# Reshaping a minibinder against an aldehyde-activating protein

The starting design was a 65-residue minibinder set against an aldehyde-activating protein from Alteromonadaceae.

Target sequence: MAHTYFGACDCGQVELSLVLANTIDRYQTRACDCDFCAEHDLVYLSDPLAKLHINSMISLFHKRQGSQQAEFLCCVNCETVVAVSVTIDNVLRGAINAECLNDMDVLSEPELVSPKELSANEKLERWKTLWGSIELSEPD

Starting binder: NLARRIVLPLVDIIKAAMAQMGSKEEKRAFLERLLAEVEAMNRETPSSVYRKLARQIAIQRVRLQ

Computed backbone of the complex, before any changes:
Amino acid sequence: MAHTYFGACDCGQVELSLVLANTIDRYQTRACDCDFCAEHDLVYLSDPLAKLHINSMISLFHKRQGSQQAEFLCCVNCETVVAVSVTIDNVLRGAINAECLNDMDVLSEPELVSPKELSANEKLERWKTLWGSIELSEPD
Amino acid sequence: NLARRIVLPLVDIIKAAMAQMGSKEEKRAFLERLLAEVEAMNRETPSSVYRKLARQIAIQRVRLQ
């Protein structure tokens, strides 16, 4: 049985829907300790079977940090970071910023994680095991 | 996302207050007291704003570790 959850950026122009195989309370969220994620208070939710739909009425800003292959997807109007993403074998994968979800207050306390300590290959394997697919729709 | 728009500026105020504190222990004590107050407010008058604010305070506590 699929469970669908909704959210948006602060200004509402980036709309989010997250399809999960289980109810959202069954998922452990993660807080990355890198400077960017800490500065923006980012908390991630993902699952390899999840599908994140990003339907944006305006362009997204794709921000890369340091030498990371992953990109932060940001609303160009309100600057909300809605997701982190990477393309692997022509599939866009990622994790939602859980704090953008309407149901964020039912989520448990995040686990602090340090992916920056992983090699590039270890990060790639981590993403394959943790991140589901993203379907991104934004204006040309 | 109305509740988020109310809560995020409050989180910025909390972070600014913590920036004025000299120790991690002082910051932790501040967050614990504030969380208890917000949880008490939510018990008296349940509100999505209070629940979301409590969650953000708890996240700040996790990151303080």

Helices 1 and 3 of the binder faced an acidic surface. From helix 1, Arg4 and Lys15 paired with target Asp10 and Asp41. From helix 3, Arg51, Arg55 and Arg61 paired with target Asp105, Glu99 and Glu109, while Ile59 and Val62 supplied nonpolar packing.

All structures and binding outcomes here were computed, not measured. Every mutation was in the binder, and each mutant was compared with the working design, the best so far.

## 1. Position 62

The first mutation was valine 62 to arginine, in helix 3, where the valine rested against target Glu109 and Leu112. Predicted binding was much weaker, and no reliable complex emerged. A long, charged side chain probably suited the spot beside Leu112 poorly.

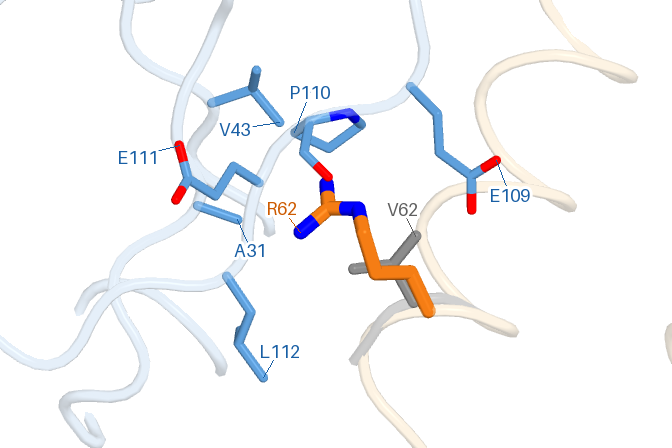
Valine 62 to arginine, overlaid on the earlier pose near target Glu109 and Leu112, with the old side chain gray, the new orange and target residues blue. Dashes in these pictures mark polar contacts in a single prediction; some don't hold up in repeat predictions, and the text doesn't count them.

## 2. Positions 45, 58 and 63

This mutant combined threonine 45 to serine, alanine 58 to lysine and arginine 63 to histidine. Thr45, in a loop, had no lasting target contact. In helix 3, Ala58 grazed target Glu109, while Arg63 lay against target Ala38 and hydrogen-bonded to nearby backbone.

Predicted binding was stronger, and all three mutations entered the working design. Lys58 packed against target Glu109, His63 kept only the Ala38 contact, and binder Ile59 reached target Glu99. Lysine beside an acid may have helped, though no mutation was isolated.

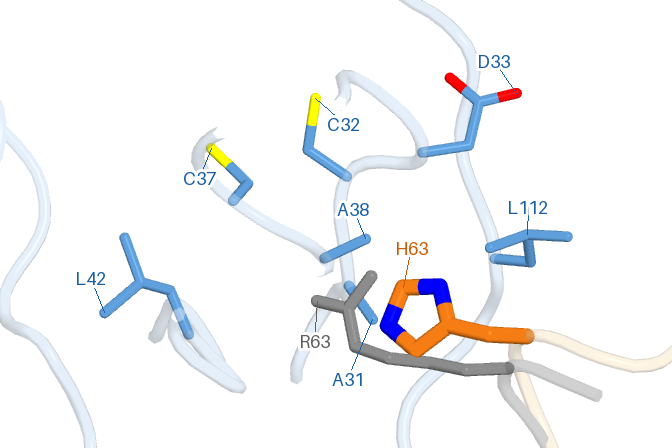
Arginine 63 to histidine, with target Cys32, Cys37, Ala38 and Leu42.

## 3. Positions 15 and 58

Next came lysine 15 to alanine and lysine 58 to serine. Lys15 had bonded to target Asp41 and the backbone of Glu39, and Lys58 had leaned on target Glu109. The mutant had much weaker predicted binding and no dependable pose. Removing positive charges from an acidic interface was the likely cause, though either mutation could have dominated.

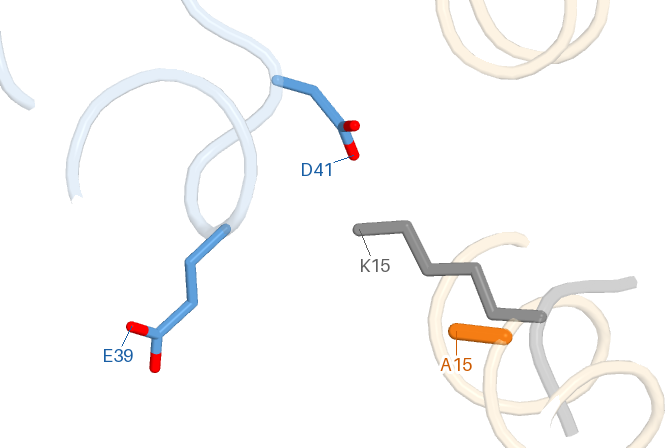
Lysine 15 to alanine, with target Glu39 and Asp41.

## 4. Position 55

Arginine 55 to isoleucine replaced a residue that paired with target Glu99 and hydrogen-bonded to the backbone of Met104, Leu107 and Ser108. Predicted binding became much weaker, leaving the placement uncertain. Isoleucine's side chain offers neither charge nor hydrogen bonds, so an anchor was probably lost.

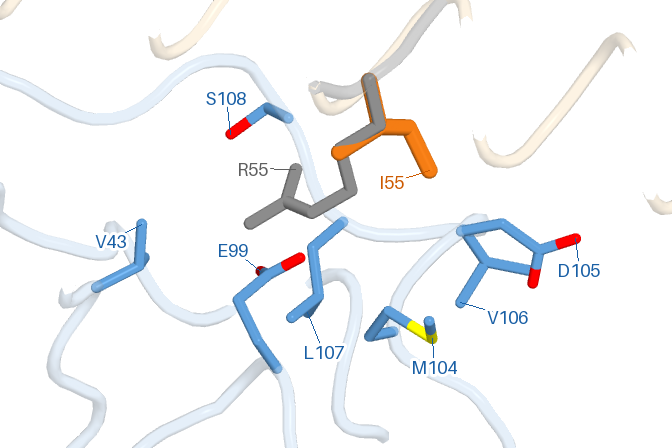
Arginine 55 to isoleucine, overlaid on the earlier pose near target Glu99, Met104 and Leu107.

## 5. Positions 8 and 56

Leucine 8 to proline, in helix 1, accompanied glutamine 56 to arginine, in helix 3. Leu8 had brushed target Asp10, and Gln56 had hydrogen-bonded to target Glu99. Together they gave stronger predicted binding, and both were kept.

Pro8 remained peripheral, while Arg56 formed a salt bridge with target Asp41. Binder Arg4 traded its Asp10 salt bridge and Glu99 backbone bond for hydrogen bonds to target Cys100 and Asn102. Either the new link to Asp41 or this rearrangement may have contributed.

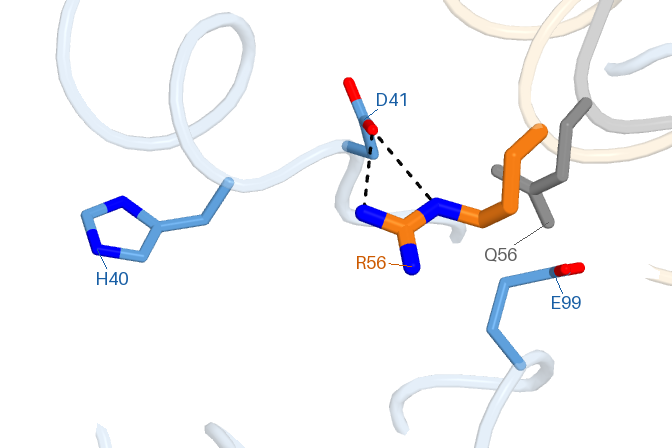
Glutamine 56 to arginine, with target Asp41 and Glu99.

## 6. Position 62

Valine 62 to arginine was tried in the updated working design, where the valine touched target Pro110 and Leu112. Predicted binding was weaker. This time the complex was modelled with Arg62 hydrogen-bonded to the Pro110 backbone, which apparently did not repay the lost packing.

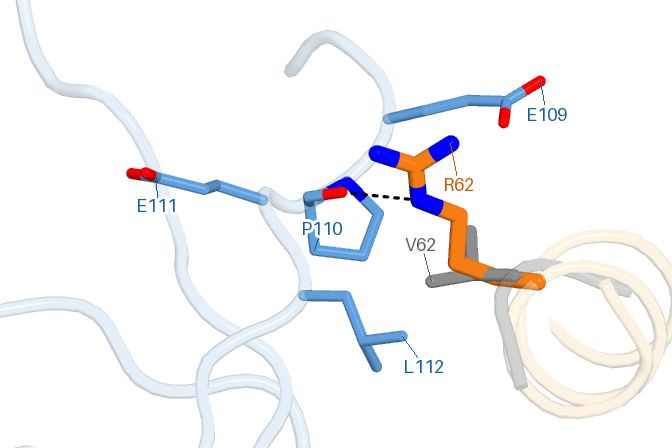
Valine 62 to arginine, with target Pro110 and Leu112.

## 7. Positions 4 and 59

This mutant paired arginine 4 to lysine with isoleucine 59 to valine. Arg4 had hydrogen-bonded to target Ala8, Cys100 and Asn102, and Ile59 had nestled against target Asp41, Val43 and Glu99.

The result was weaker predicted binding. Lys4 bonded to the target's Cys9 backbone instead, and Val59 no longer reached Glu99. Looser packing by the smaller valine was one possible cause.

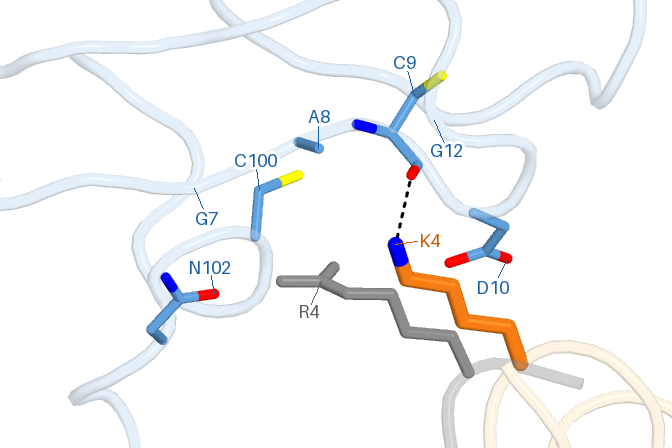
Arginine 4 to lysine, with target Ala8, Cys9, Cys100 and Asn102.

## 8. Positions 15, 61 and 62

Here the mutations were lysine 15 to leucine, arginine 61 to glutamate and valine 62 to leucine. Lys15 and Arg61 had formed salt bridges with target Asp41 and Glu109, and Val62 had covered target Pro110 and Leu112.

Predicted binding was far weaker. Leu62 preserved the packing, but Leu15 only skimmed target Glu39 and Glu61 found no steady partner, pointing to the lost charge pairs.

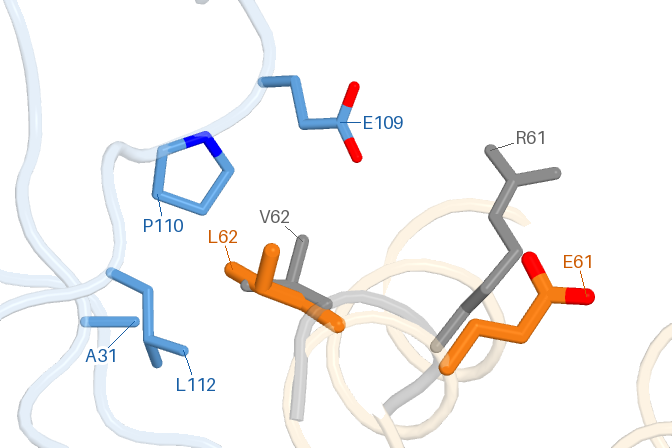
Valine 62 to leucine and arginine 61 to glutamate, with target Glu109, Pro110 and Leu112.

## 9. Positions 52 and 60

Lysine 52 to methionine and glutamine 60 to glutamate both lay in helix 3. Lys52 had touched target Met104 and the Glu99 backbone, while Gln60 had hydrogen-bonded to target Asp41.

The pair made predicted binding much weaker. Met52 lay against target Asp41 and Glu99, and Glu60 lost contact. Both mutations made the binder more negative, which probably disfavored this acidic surface.

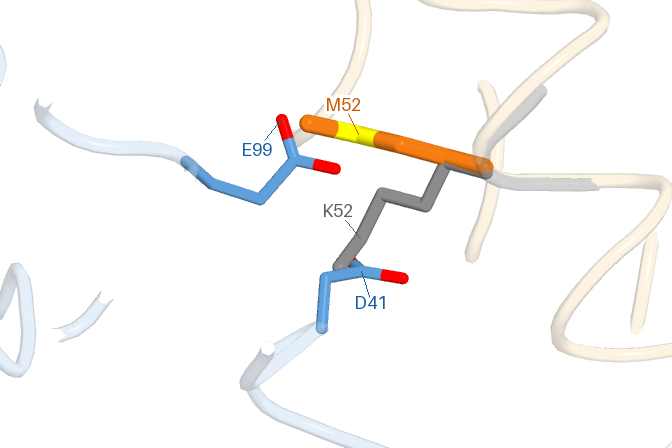
Lysine 52 to methionine, with the old binder overlaid on the new pose near target Asp41 and Glu99.

## 10. Position 4

Arginine 4 to leucine altered the residue that bonded to target Ala8, Cys100 and Asn102 and rested on Asp10. Predicted binding was essentially unchanged, and the working design kept arginine. Leu4 retained only the Asp10 packing, while binder Arg55 shifted toward target Met104. Arg4's hydrogen bonds thus seemed dispensable, casting more suspicion on Val59 in mutant 7.

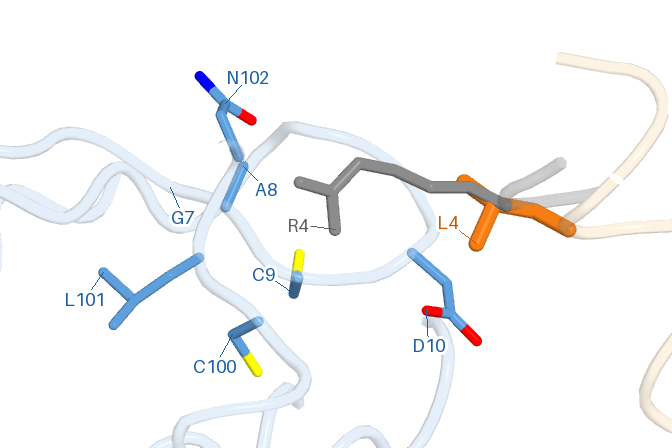
Arginine 4 to leucine, with target Ala8, Asp10, Cys100 and Asn102.

## 11. Position 62

Valine 62 to alanine shortened the side chain lying on target Pro110 and Leu112. Weaker predicted binding followed. Ala62 scarcely reached Leu112, suggesting that this patch needed more nonpolar bulk than a methyl group.

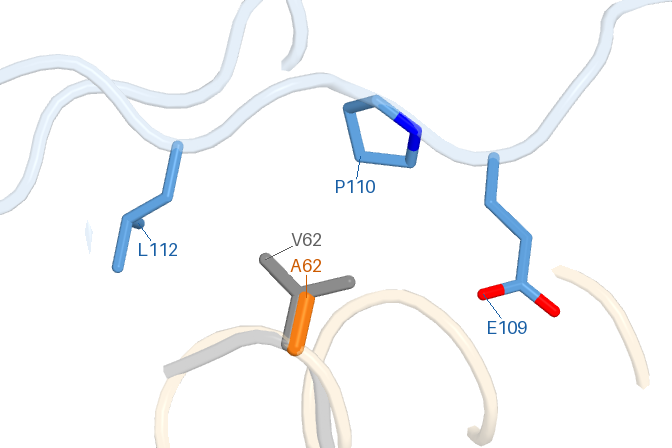
Valine 62 to alanine, with target Pro110 and Leu112.

## 12. Positions 11 and 59

Valine 11 to glutamate, in helix 1, came with isoleucine 59 to aspartate. Val11 had grazed target Asp41, and Ile59 had packed against target Asp41, Val43 and Glu99. Predicted binding was much weaker, with no trustworthy pose. Both new carboxylates would have sat near Asp41, making repulsion a likely cause alongside lost packing.

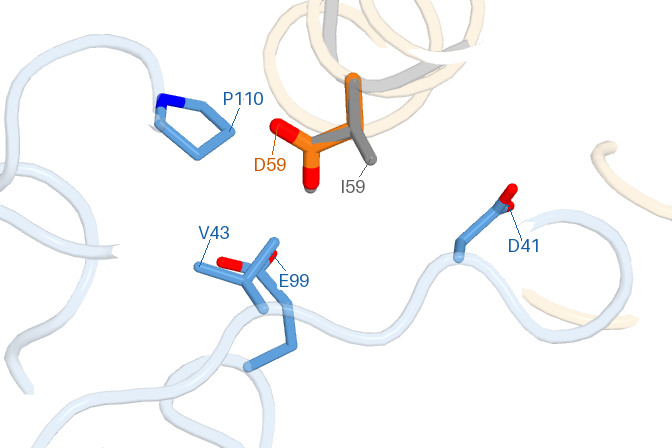
Isoleucine 59 to aspartate, overlaid on the earlier pose near target Asp41, Val43 and Glu99.

## 13. Positions 59 and 61

Isoleucine 59 to leucine was combined with arginine 61 to glutamate. Ile59 had contacted target Asp41, Val43 and Glu99, and Arg61 had paired with target Glu109.

Far weaker binding was predicted. Leu59 missed Glu99, Glu61 had no stable contact, and binder Val62 slipped off target Pro110. As in mutant 8, the charge reversal was a plausible but unisolated cause.

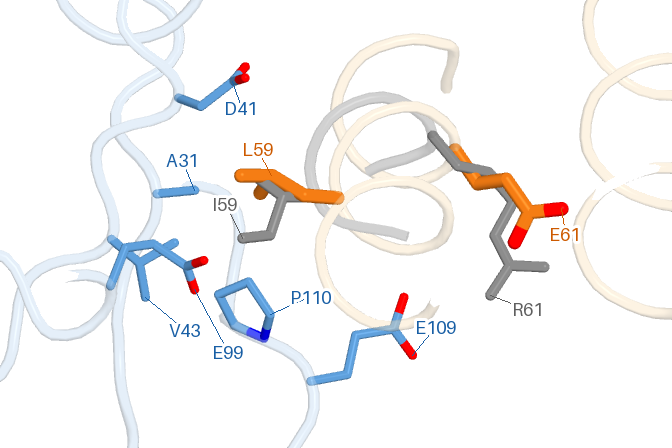
Isoleucine 59 to leucine and arginine 61 to glutamate, with target Val43, Glu99 and Glu109.

## 14. Position 62

Valine 62 to glutamate placed an acid where the valine had met target Pro110 and Leu112. Predicted binding turned much weaker. Glu62 sat close to target Glu109, probably adding repulsion to the loss of nonpolar contact.

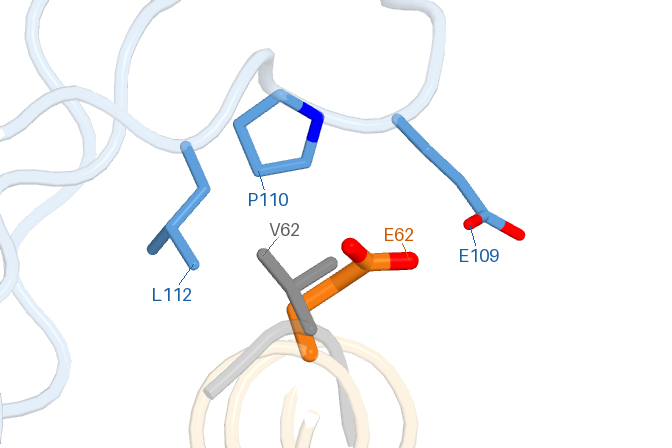
Valine 62 to glutamate, with target Glu109, Pro110 and Leu112.

## 15. Position 56

Arginine 56 to asparagine changed a residue that packed against target Asp41 and formed a salt bridge with it. Predicted binding was stronger, and asparagine joined the working design.

Asn56 hydrogen-bonded to Asp41, while binder Gln60 let go of it. The contacts did not clearly explain the gain. Perhaps a compact, neutral donor fitted better beside an acid already paired with binder Lys15.

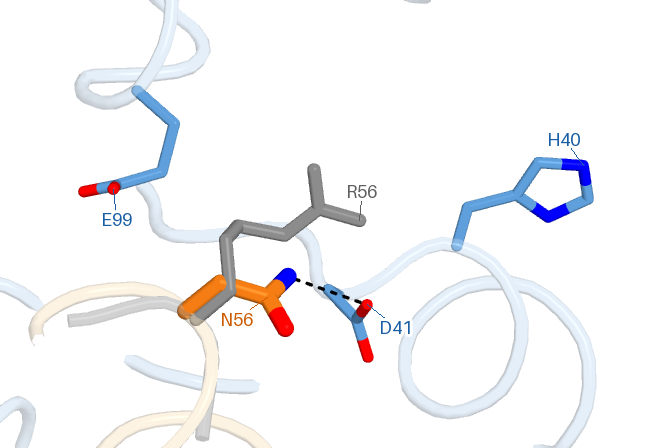
Arginine 56 to asparagine, with target Asp41 and Glu99.

## 16. Positions 55, 56 and 63

This mutant carried arginine 55 to histidine, asparagine 56 to tyrosine and histidine 63 to tryptophan. Arg55 had engaged target Glu99 and Leu107, Asn56 had bonded to target Asp41, and His63 had rested on target Ala38.

Predicted binding was much weaker, and no convincing pose remained. Losing Arg55 might have sufficed, as in mutant 4, though the bulky rings may also have crowded the interface.

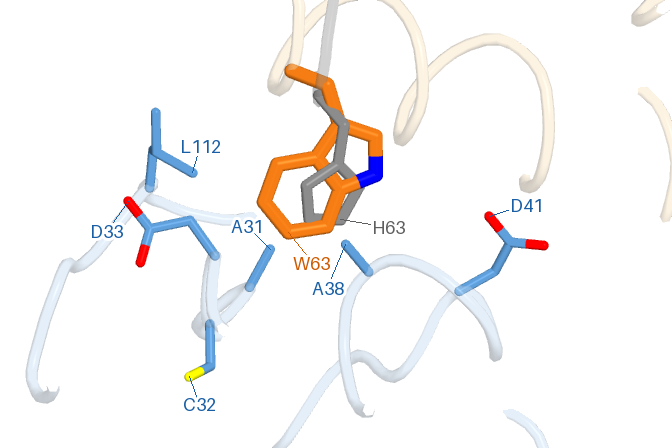
Histidine 63 to tryptophan, with target Cys32, Ala38 and Asp41.

## The final design

Mutant 15 was the best overall, with a confidently modelled interface and much stronger predicted binding than the start. It differed by Pro8, Ser45, Asn56, Lys58 and His63.

Final binder: NLARRIVPPLVDIIKAAMAQMGSKEEKRAFLERLLAEVEAMNRESPSSVYRKLARNIKIQRVHLQ

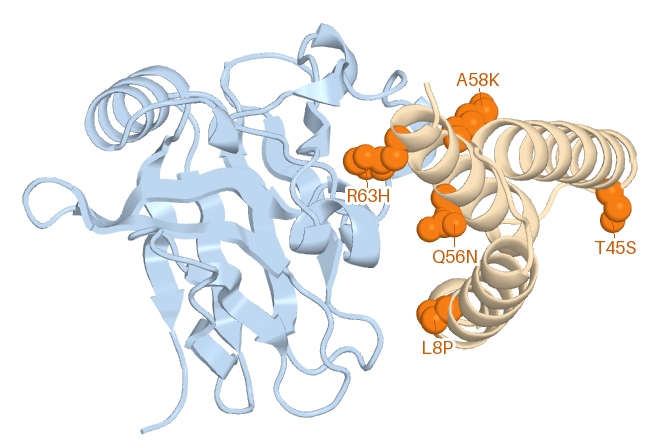
The final complex, with the target pale blue, the binder pale orange and the side chains that differ from the start as orange spheres.

## What this target wants

The predictions favored positive side chains facing the target's acids. The clearest case was binder Arg55, which engaged target Glu99 and the Leu107 backbone. Binder Lys15, Lys52 and Arg61 also appeared worth keeping, although they were changed only in combinations. Charge was not needed everywhere: position 56 preferred asparagine to arginine beside target Asp41, and position 4 tolerated leucine.

Nonpolar packing was favored from binder Val62 on target Pro110 and Leu112 and, less certainly, from binder Ile59 on target Val43. The predictions argued against replacing Arg55, shrinking or charging position 62, and adding acidic side chains near target Asp41, Glu99 or Glu109.